Designing an antibody Fv against a HigA family antidote protein

The target is a bacterial HigA family addiction module antidote protein: MKKLKNVHPGEILKLDFMEPLNVSAYALAKAIHVDQTRIGQLIRGTRSVSADTALRLGKFFNVSAEFWLNIQNRFDLEEERLHKDEYDQIKPIVNT

We start from this Fv, with VH and VL each numbered sequentially: VH: QITLKESGPTLVKPTQTLTLTCTVSGFSLKDHDVHWIRQPPGKALEWLGVIDDEGEKDYNAAFMSRLTITKDNSKNQVVLTMNNMDPVDTATYYCARYLDGGFILGYWGQGTLVTVSS VL: DIQMTQSPSSLSASVGDRVTITCKASQDIYDDLAWYQQKPGKAPKLLIYDASRRATGVPDRFSGSGYGTDFTFTISSLQPEDIATYFCQQNDLHPFTFGQGTKLEIK

Predicted complex (target, then binder):
Amino acid sequence: MKKLKNVHPGEILKLDFMEPLNVSAYALAKAIHVDQTRIGQLIRGTRSVSADTALRLGKFFNVSAEFWLNIQNRFDLEEERLHKDEYDQIKPIVNT
Amino acid sequence: QITLKESGPTLVKPTQTLTLTCTVSGFSLKDHDVHWIRQPPGKALEWLGVIDDEGEKDYNAAFMSRLTITKDNSKNQVVLTMNNMDPVDTATYYCARYLDGGFILGYWGQGTLVTVSS
Amino acid sequence: DIQMTQSPSSLSASVGDRVTITCKASQDIYDDLAWYQQKPGKAPKLLIYDASRRATGVPDRFSGSGYGTDFTFTISSLQPEDIATYFCQQNDLHPFTFGQGTKLEIK
Repeated sequence: MKKLKNVHPGEILKLDFMEPLNVSAYALAKAIHVDQTRIGQLIRGTRSVSADTALRLGKFFNVSAEFWLNIQNRFDLEEERLHKDEYDQIKPIVNT
Repeated sequence: QITLKESGPTLVKPTQTLTLTCTVSGFSLKDHDVHWIRQPPGKALEWLGVIDDEGEKDYNAAFMSRLTITKDNSKNQVVLTMNNMDPVDTATYYCARYLDGGFILGYWGQGTLVTVSS
Repeated sequence: DIQMTQSPSSLSASVGDRVTITCKASQDIYDDLAWYQQKPGKAPKLLIYDASRRATGVPDRFSGSGYGTDFTFTISSLQPEDIATYFCQQNDLHPFTFGQGTKLEIK
């Protein structure tokens, strides 16, 4: 059975926003006043979406900053679950 | 006048570490990115990486395991370190900077030829 | 990585000729393309950026066009000082990638 792919926010940025709107990494970096390095790293999945990045992307694409941060949070949790089984051994303090 | 100049050894033996210094003038490293690019003899240019104005780095994945770029803003120096040199790494190494207002490499150093041989 | 395929690899022309060089990207790079001139033993010199804009001090005989994946560089009337290797570069995404170059010679 195929495991569902964990989707980095940068993949969402490229495939669901930049490509449909015909916006290059160069143009995006200029439009939101960040270095091209940040956009390249986001798209490749080697940089996380910070609050600063989320606010800039939210403004430019007319979505909430929380949209980006929630995708980032989901990605981070899934990556951590996949790579570290130790969390499953922690017992809850409350079962009510 | 904006200038960049590469310096360092011209001959390196296989497995040794290359260290090149880009010394800049006419602008501040705290305000501008510096890129490293190399050109093997008779071949296309290869982008190695960048260090940005804030000190963040982005490396070409092909070199990432053995490449480090650092800088000292007060000395106007950007340093390229490449481990485990091989004869295929023989190339002219350039540092370069964007034109103002864009991400277009318009200011280049003269380059320095590094030969890797026994 | 975005591959840049340039043609021809070499070109011989007479003074006054119109010279055309092409560059093809392996994916859409919009207008994020630059053209450089490189003479032997020298650093690259930027001629064209944003596919069609001349850099400061570049003569009018140099021009560029294209969008997406297919790009053209033109010298409208070849001059003796234009003997060099010419190459394209995409500057949309890291790693920046370069064409293999076109060596231009005078007949």

All structures and effects on binding are computed predictions, not measurements.

Trial 1. We change VH Tyr98 to Asn and VL Asp50 to Gly, and predicted affinity decreases sharply. In the starting design, the tyrosine hydrogen-bonds to target Gln36, while the aspartate just grazes target Tyr26. The variant cannot be placed reliably on the target, so the cause is unclear. The start remains the running best.

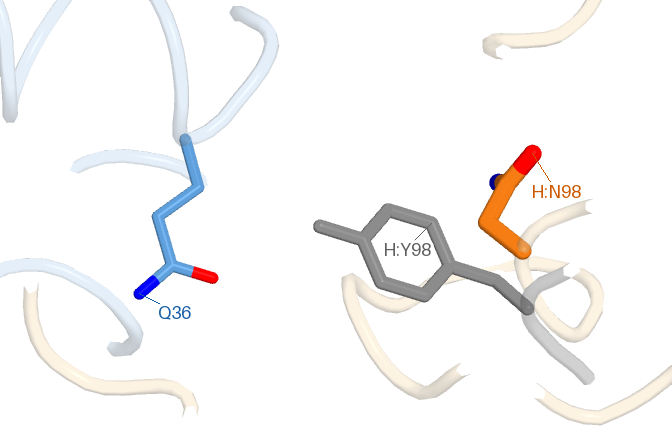
VH Tyr98 to Asn near target Gln36, with the old side chain gray, the new one orange and the target blue. In every panel, a dashed line is a polar contact in that particular model; the description keeps to bonds found in a majority of the models.

Trial 2. VL Tyr30 to Thr with VL Asp32 to Thr is predicted to diminish binding greatly. The tyrosine lies against target Asn22, Val23 and Ser24, and the aspartate hydrogen-bonds to target Ser24 and touches Tyr26. The new arrangement is uncertain, but threonine may be too small to cover the same surface as a ring.

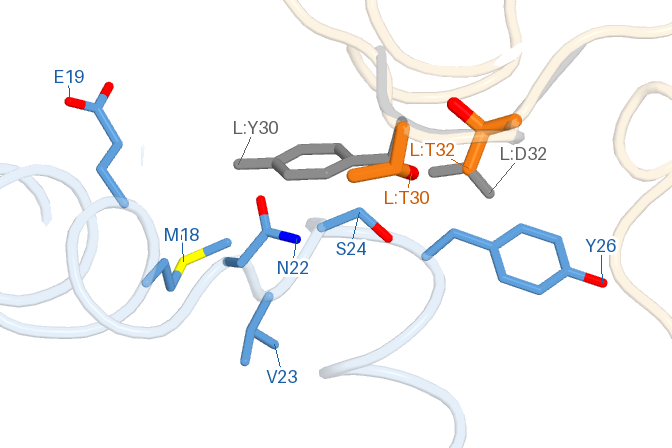
VL Tyr30 to Thr and Asp32 to Thr, overlaid on the earlier pose by target Asn22, Val23, Ser24 and Tyr26.

Trial 3. VH Glu56 to Leu and VH Asp58 to Gln are together expected to reduce affinity substantially. The aspartate rests on target Thr37 and forms a salt bridge with Arg44; the glutamate brushes target Arg47. No dependable structure emerges, though removing acids beside arginines plausibly costs electrostatic attraction.

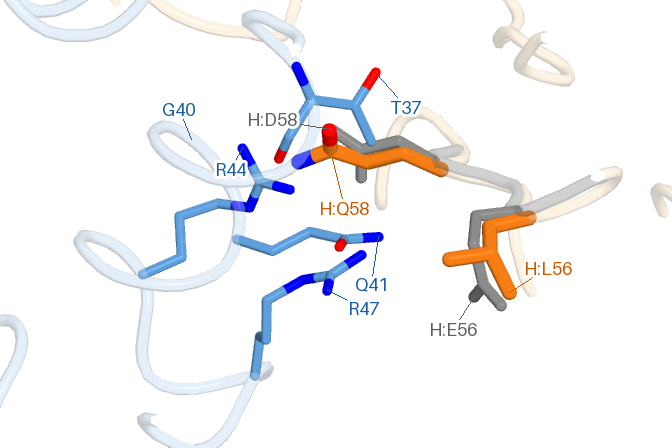
VH Glu56 to Leu and Asp58 to Gln, overlaid on the earlier pose by target Thr37, Arg44 and Arg47.

Trial 4. For VH Phe103 to Leu plus VL Phe96 to Leu, the predicted effect is negative. The VH ring nestles among target Tyr26, Ala29, Lys30, Asp35 and Gln36, and the VL ring also meets Gln36. Leucine is still hydrophobic but may fill these spaces less well, although the variant's position is unresolved.

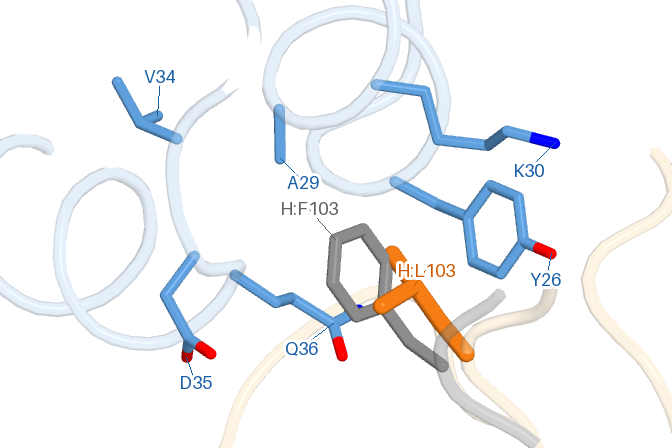
VH Phe103 to Leu, overlaid on the earlier pose among target Tyr26, Ala29, Lys30 and Gln36.

Trial 5. VH Glu56 to Asp, VH Gly102 to Asp and VL Asn91 to Thr are jointly predicted to boost binding. Both VH positions go from marginal contact to salt bridges, Asp56 with target Arg47 and Asp102 with target Lys30. VH Asp102 and VL Asp50 also gain hydrogen bonds to target Tyr26. VL Thr91 gives up packing against that ring but keeps its backbone hydrogen bond to target Gln36. The new charge pairs are a likely explanation, though no mutation is tested alone. This becomes the running best.

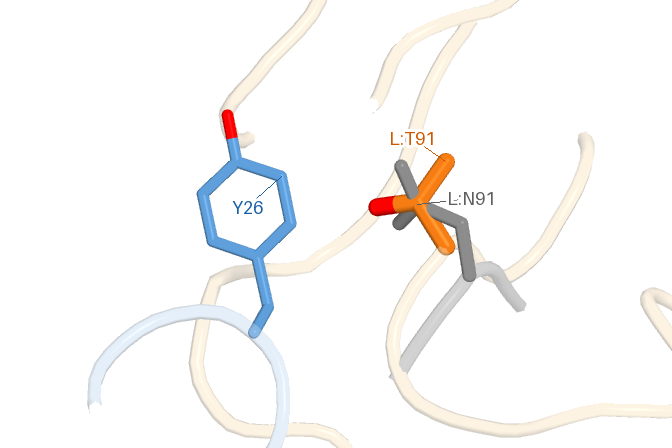
VL Asn91 to Thr beside target Tyr26.

Trial 6. With VH Asp102 to Asn, VH Phe103 to Tyr and VL Thr91 to Asn, predicted affinity decreases steeply. Neutral VH Asn102 loses the salt bridge to target Lys30 and the hydrogen bond to Tyr26, which also loses its contacts with VH Ile104 and VL Asp50. The new tyrosine hydrogen-bonds to the backbone of target Val34, apparently too little compensation.

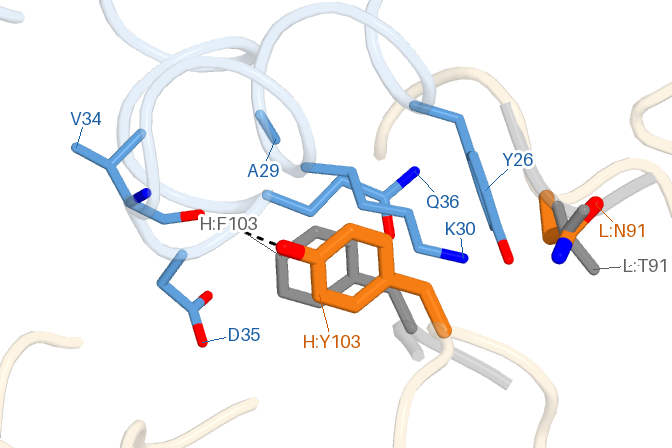
VH Phe103 to Tyr and VL Thr91 to Asn, with target Tyr26, Lys30, Val34 and Gln36.

Trial 7. Changing VL Leu93 to Met and VL Phe96 to Asn is predicted to be very harmful. The leucine sits against target Ala25 and the phenylalanine against target Gln36. We have no trustworthy view of the variant, but a small amide and a more flexible chain may reproduce that packing poorly.

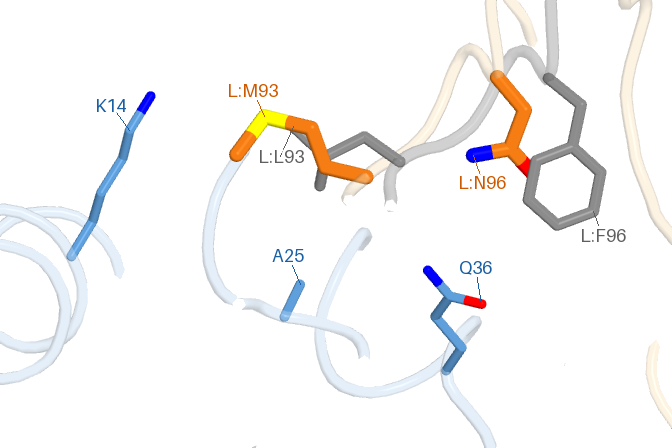
VL Leu93 to Met and Phe96 to Asn, with target Ala25 and Gln36.

Trial 8. VH Phe103 to Tyr with VL Phe96 to Tyr is expected to reduce affinity. Both rings keep their packing and add hydrogen bonds, VH Tyr103 to the backbone of target Val34 and VL Tyr96 to target Gln36. Meanwhile, hydrogen bonds disappear between VH Tyr98 and target Gln36, and between VL Asp92 and the backbone of target Tyr26. The hydroxyls may simply reshuffle the polar network unfavorably.

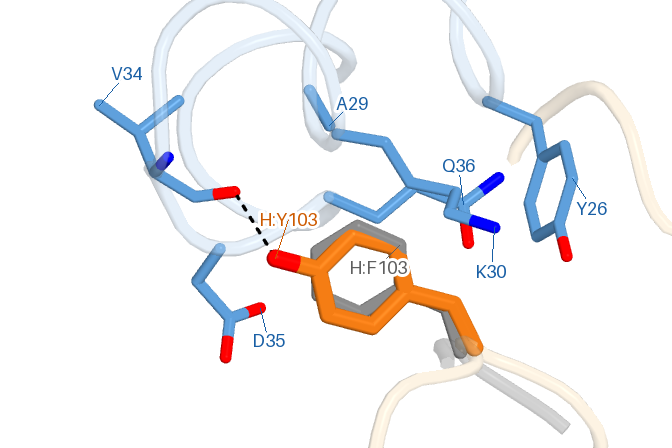
VH Phe103 to Tyr among target Tyr26, Val34, Asp35 and Gln36.

Trial 9. We combine VH Asp58 to Tyr, VL Tyr30 to Asp and VL His94 to Val, and the predicted effect is strongly negative. The original residues respectively pair with target Arg44, cover target Asn22 and Ser24, and touch target Thr37. Lost charge and lost ring surface could both matter, but the complex is too uncertain to tell.

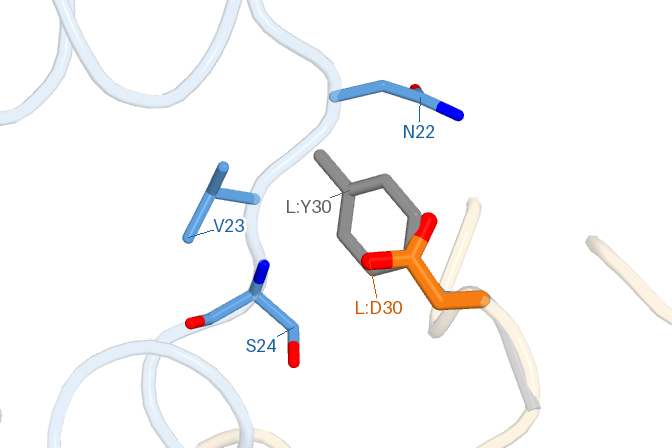
VL Tyr30 to Asp, overlaid on the earlier pose by target Asn22, Val23 and Ser24.

Trial 10. VH Asp58 to Glu and VL Tyr30 to Ala are predicted to diminish binding severely. Glutamate keeps the charge that pairs with target Arg44 but lengthens the side chain, while alanine removes the ring lying on target Asn22 and Ser24. Without a reliable structure, either could be responsible.

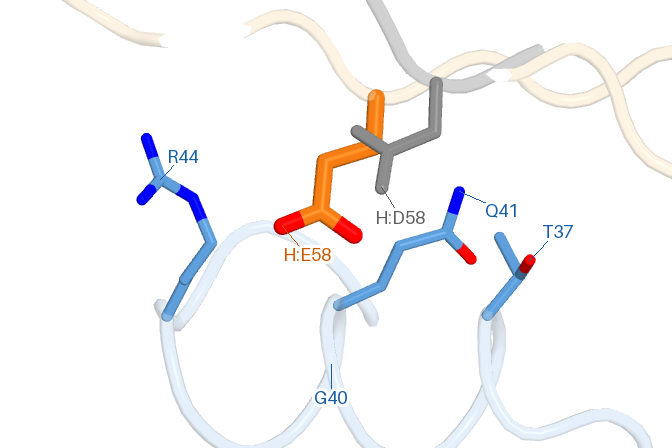
VH Asp58 to Glu near target Thr37, Gln41 and Arg44.

Trial 11. After VH Asp58 to Tyr and VH Ile104 to Leu, predicted affinity decreases markedly. Tyrosine cannot form the salt bridge to target Arg44, and leucine shifts the branching of a side chain that leans on target Tyr26. These are chemical inferences, since the variant finds no convincing placement.

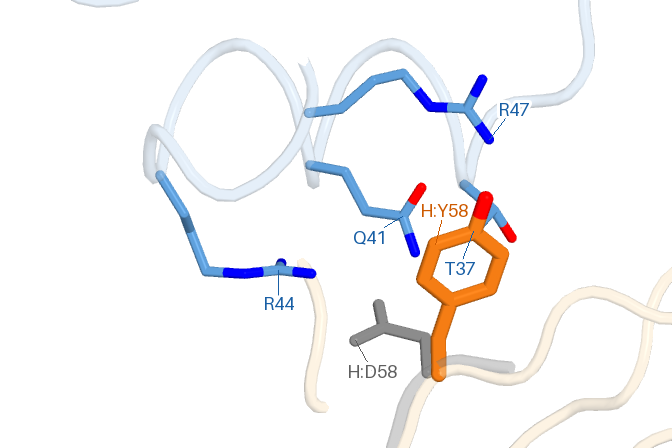
VH Asp58 to Tyr, overlaid on the earlier pose by target Thr37, Arg44 and Arg47.

Trial 12. VH Asp102 to Gly with VH Phe103 to Tyr is predicted to be highly harmful. Glycine forfeits the salt bridge to target Lys30 and the hydrogen bond to Tyr26, while the tyrosine again reaches the backbone of target Val34. The parallel with trial 6 suggests that the acid matters, although both trials also carry the tyrosine.

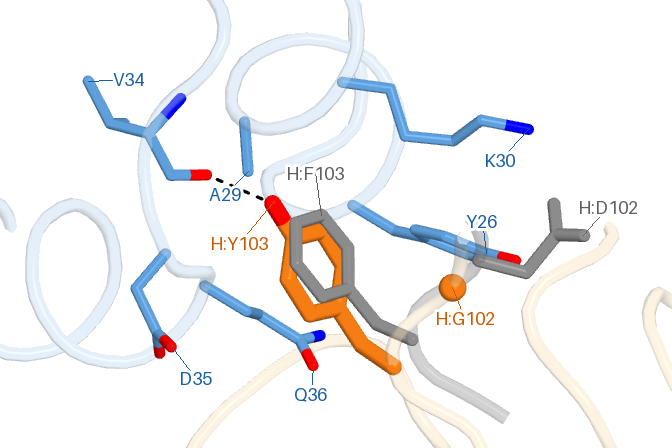
VH Asp102 to Gly and Phe103 to Tyr, with target Tyr26, Lys30 and Val34.

Trial 13. VH His32 to Tyr with VH Asp33 to Ser is expected to enhance affinity. Neither residue at VH position 32 makes steady target contact. Serine removes a negative charge close to target Asp35, probably easing repulsion. VH Asp52 now packs against that aspartate, VH Glu54 pairs with target Arg38, and VL Asp50 settles against target Tyr26. Some contacts go, including the hydrogen bond from VH Tyr98 to target Gln36. Both mutations enter the running best.

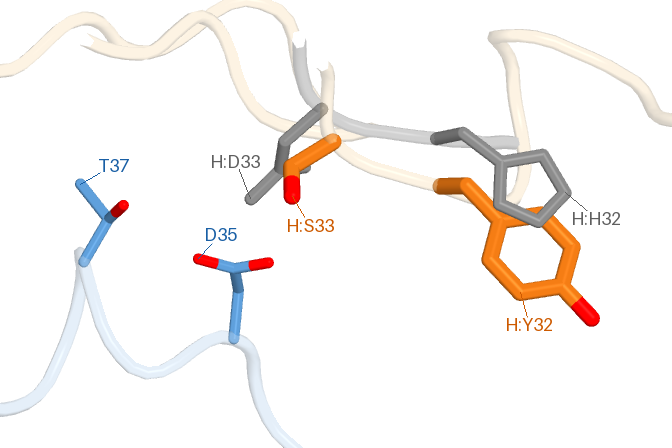
VH His32 to Tyr and Asp33 to Ser, with target Asp35 and Thr37.

Trial 14. We change VH Phe103 to Tyr and VL Asp32 to Ala, and predicted affinity increases. The tyrosine keeps the ring's contacts, adds packing against target Val34 and hydrogen-bonds to its backbone. The alanine still touches target Tyr26 but loses the hydrogen bond to Ser24. VL Asp92 now meets target Ser24 and regains its bond to the Tyr26 backbone, and VL Leu93 returns to target Ala25, though VH Asp102 stops hydrogen-bonding to target Tyr26. Given trials 6, 8 and 12, the outcome with this tyrosine seems to depend on its companion mutations. This is the new running best.

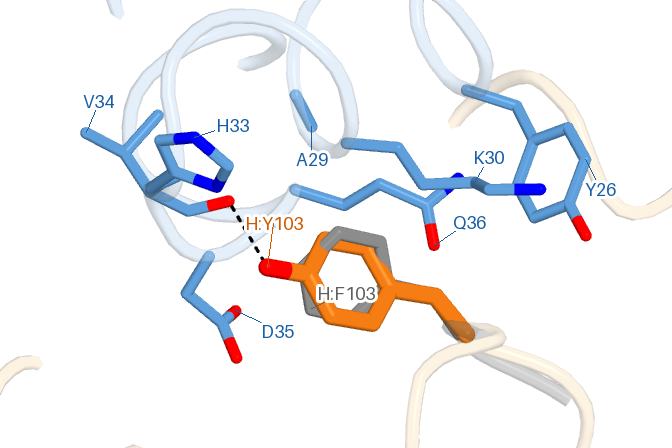
VH Phe103 to Tyr among target Tyr26, Lys30, His33, Val34 and Gln36.

Trial 15. For VH Tyr98 to Lys and VL Leu93 to Asn, the predicted effect is heavily negative. The tyrosine only skims target Asp35, and lysine finds no steady partner despite its complementary charge. Asparagine abandons the leucine's packing against target Ala25, and neighboring VL Asp92 loses its hold on target Ser24 and the Tyr26 backbone, suggesting a loosened VL loop.

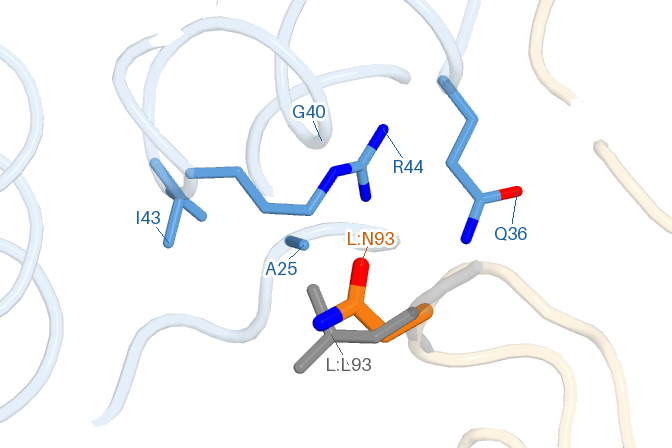
VL Leu93 to Asn, with target Ala25 and Gln36.

Trial 16. VH Ser33 to Asn plus VH Ile104 to Val is expected to reduce affinity greatly. Asparagine turns a faint contact with target Asp35 into a hydrogen bond, but the shorter valine no longer reaches target Tyr26. VH Asp52 and Tyr103 also stop packing against target Asp35 and Val34, respectively. The lost packing seems to outweigh the added bond.

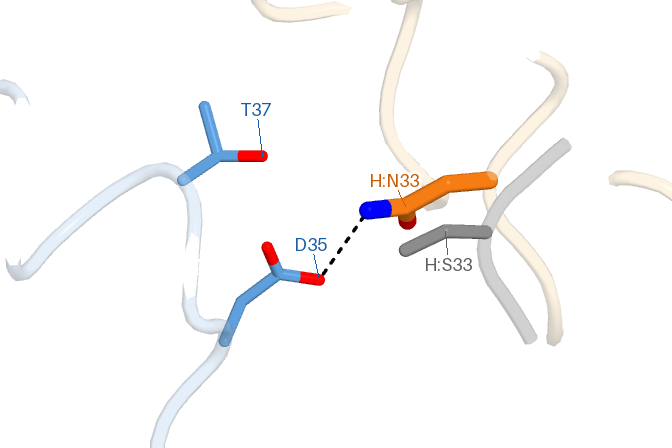
VH Ser33 to Asn near target Asp35 and Thr37.

Trial 17. VH Tyr98 to Leu with VL Ile29 to Val is predicted to be harmless, leaving affinity about the same. Neither new residue steadily touches the target, and of the old pair only the tyrosine grazes it, at Asp35. VH Tyr103 loses packing against that aspartate, but VH Asp53 no longer holds a like charge close to it, perhaps balancing the cost. We keep the running best as it is.

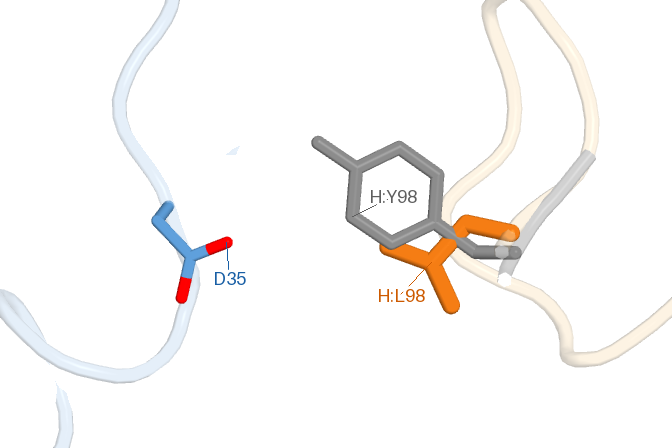
VH Tyr98 to Leu near target Asp35.

Trial 18. VH Asp58 to Tyr and VH Tyr98 to Phe are predicted to diminish binding sharply. VH Tyr58 still rests on target Thr37, but the salt bridge to Arg44 is gone, as is the packing of VH Asp52 against target Asp35. VH position 98 merely trades one glancing contact for another, so the missing charge is the likelier cause.

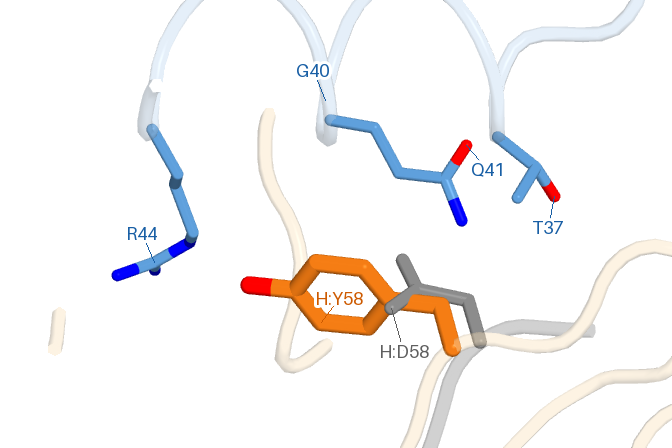
VH Asp58 to Tyr near target Thr37, Gln41 and Arg44.

The best design overall comes from trial 14 and is predicted to bind far better than the start. It carries VH His32 to Tyr, Asp33 to Ser, Glu56 to Asp, Gly102 to Asp and Phe103 to Tyr, along with VL Asp32 to Ala and Asn91 to Thr.

Its sequence is: VH: QITLKESGPTLVKPTQTLTLTCTVSGFSLKDYSVHWIRQPPGKALEWLGVIDDEGDKDYNAAFMSRLTITKDNSKNQVVLTMNNMDPVDTATYYCARYLDGDYILGYWGQGTLVTVSS VL: DIQMTQSPSSLSASVGDRVTITCKASQDIYDALAWYQQKPGKAPKLLIYDASRRATGVPDRFSGSGYGTDFTFTISSLQPEDIATYFCQQTDLHPFTFGQGTKLEIK

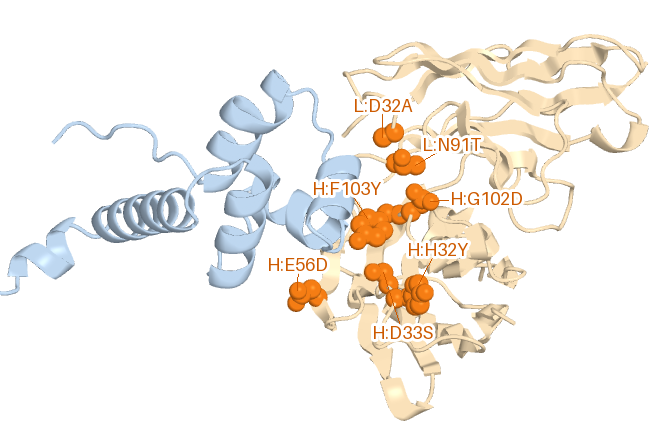
The final complex, with the target pale blue, the binder pale orange and side chains that differ from the start as orange spheres.

So what does this target want? Because the mutations come in groups, each preference is an inference. The predictions favor aspartates facing the target's positive charges: VH Asp56 at Arg47, VH Asp58 at Arg44 and VH Asp102 at Lys30. Near target Asp35, which already has binder acids around it, they favor a small neutral residue such as VH Ser33.

They also favor close packing around target Tyr26 and Gln36, with an aromatic ring at VH position 103, isoleucine at VH 104 and phenylalanine at VL 96. Tyrosine at VH 103 is favored in combination with VL Ala32. Along target Asn22 through Tyr26, the preferred design keeps the broad ring of VL Tyr30, the hydrophobic VL Leu93, and VL Asp92 bonded to the target's backbone.

The predictions argue against removing the paired acids, shrinking the rings and hydrophobic side chains that pack closely, or adding a hydrogen bond at the expense of that packing.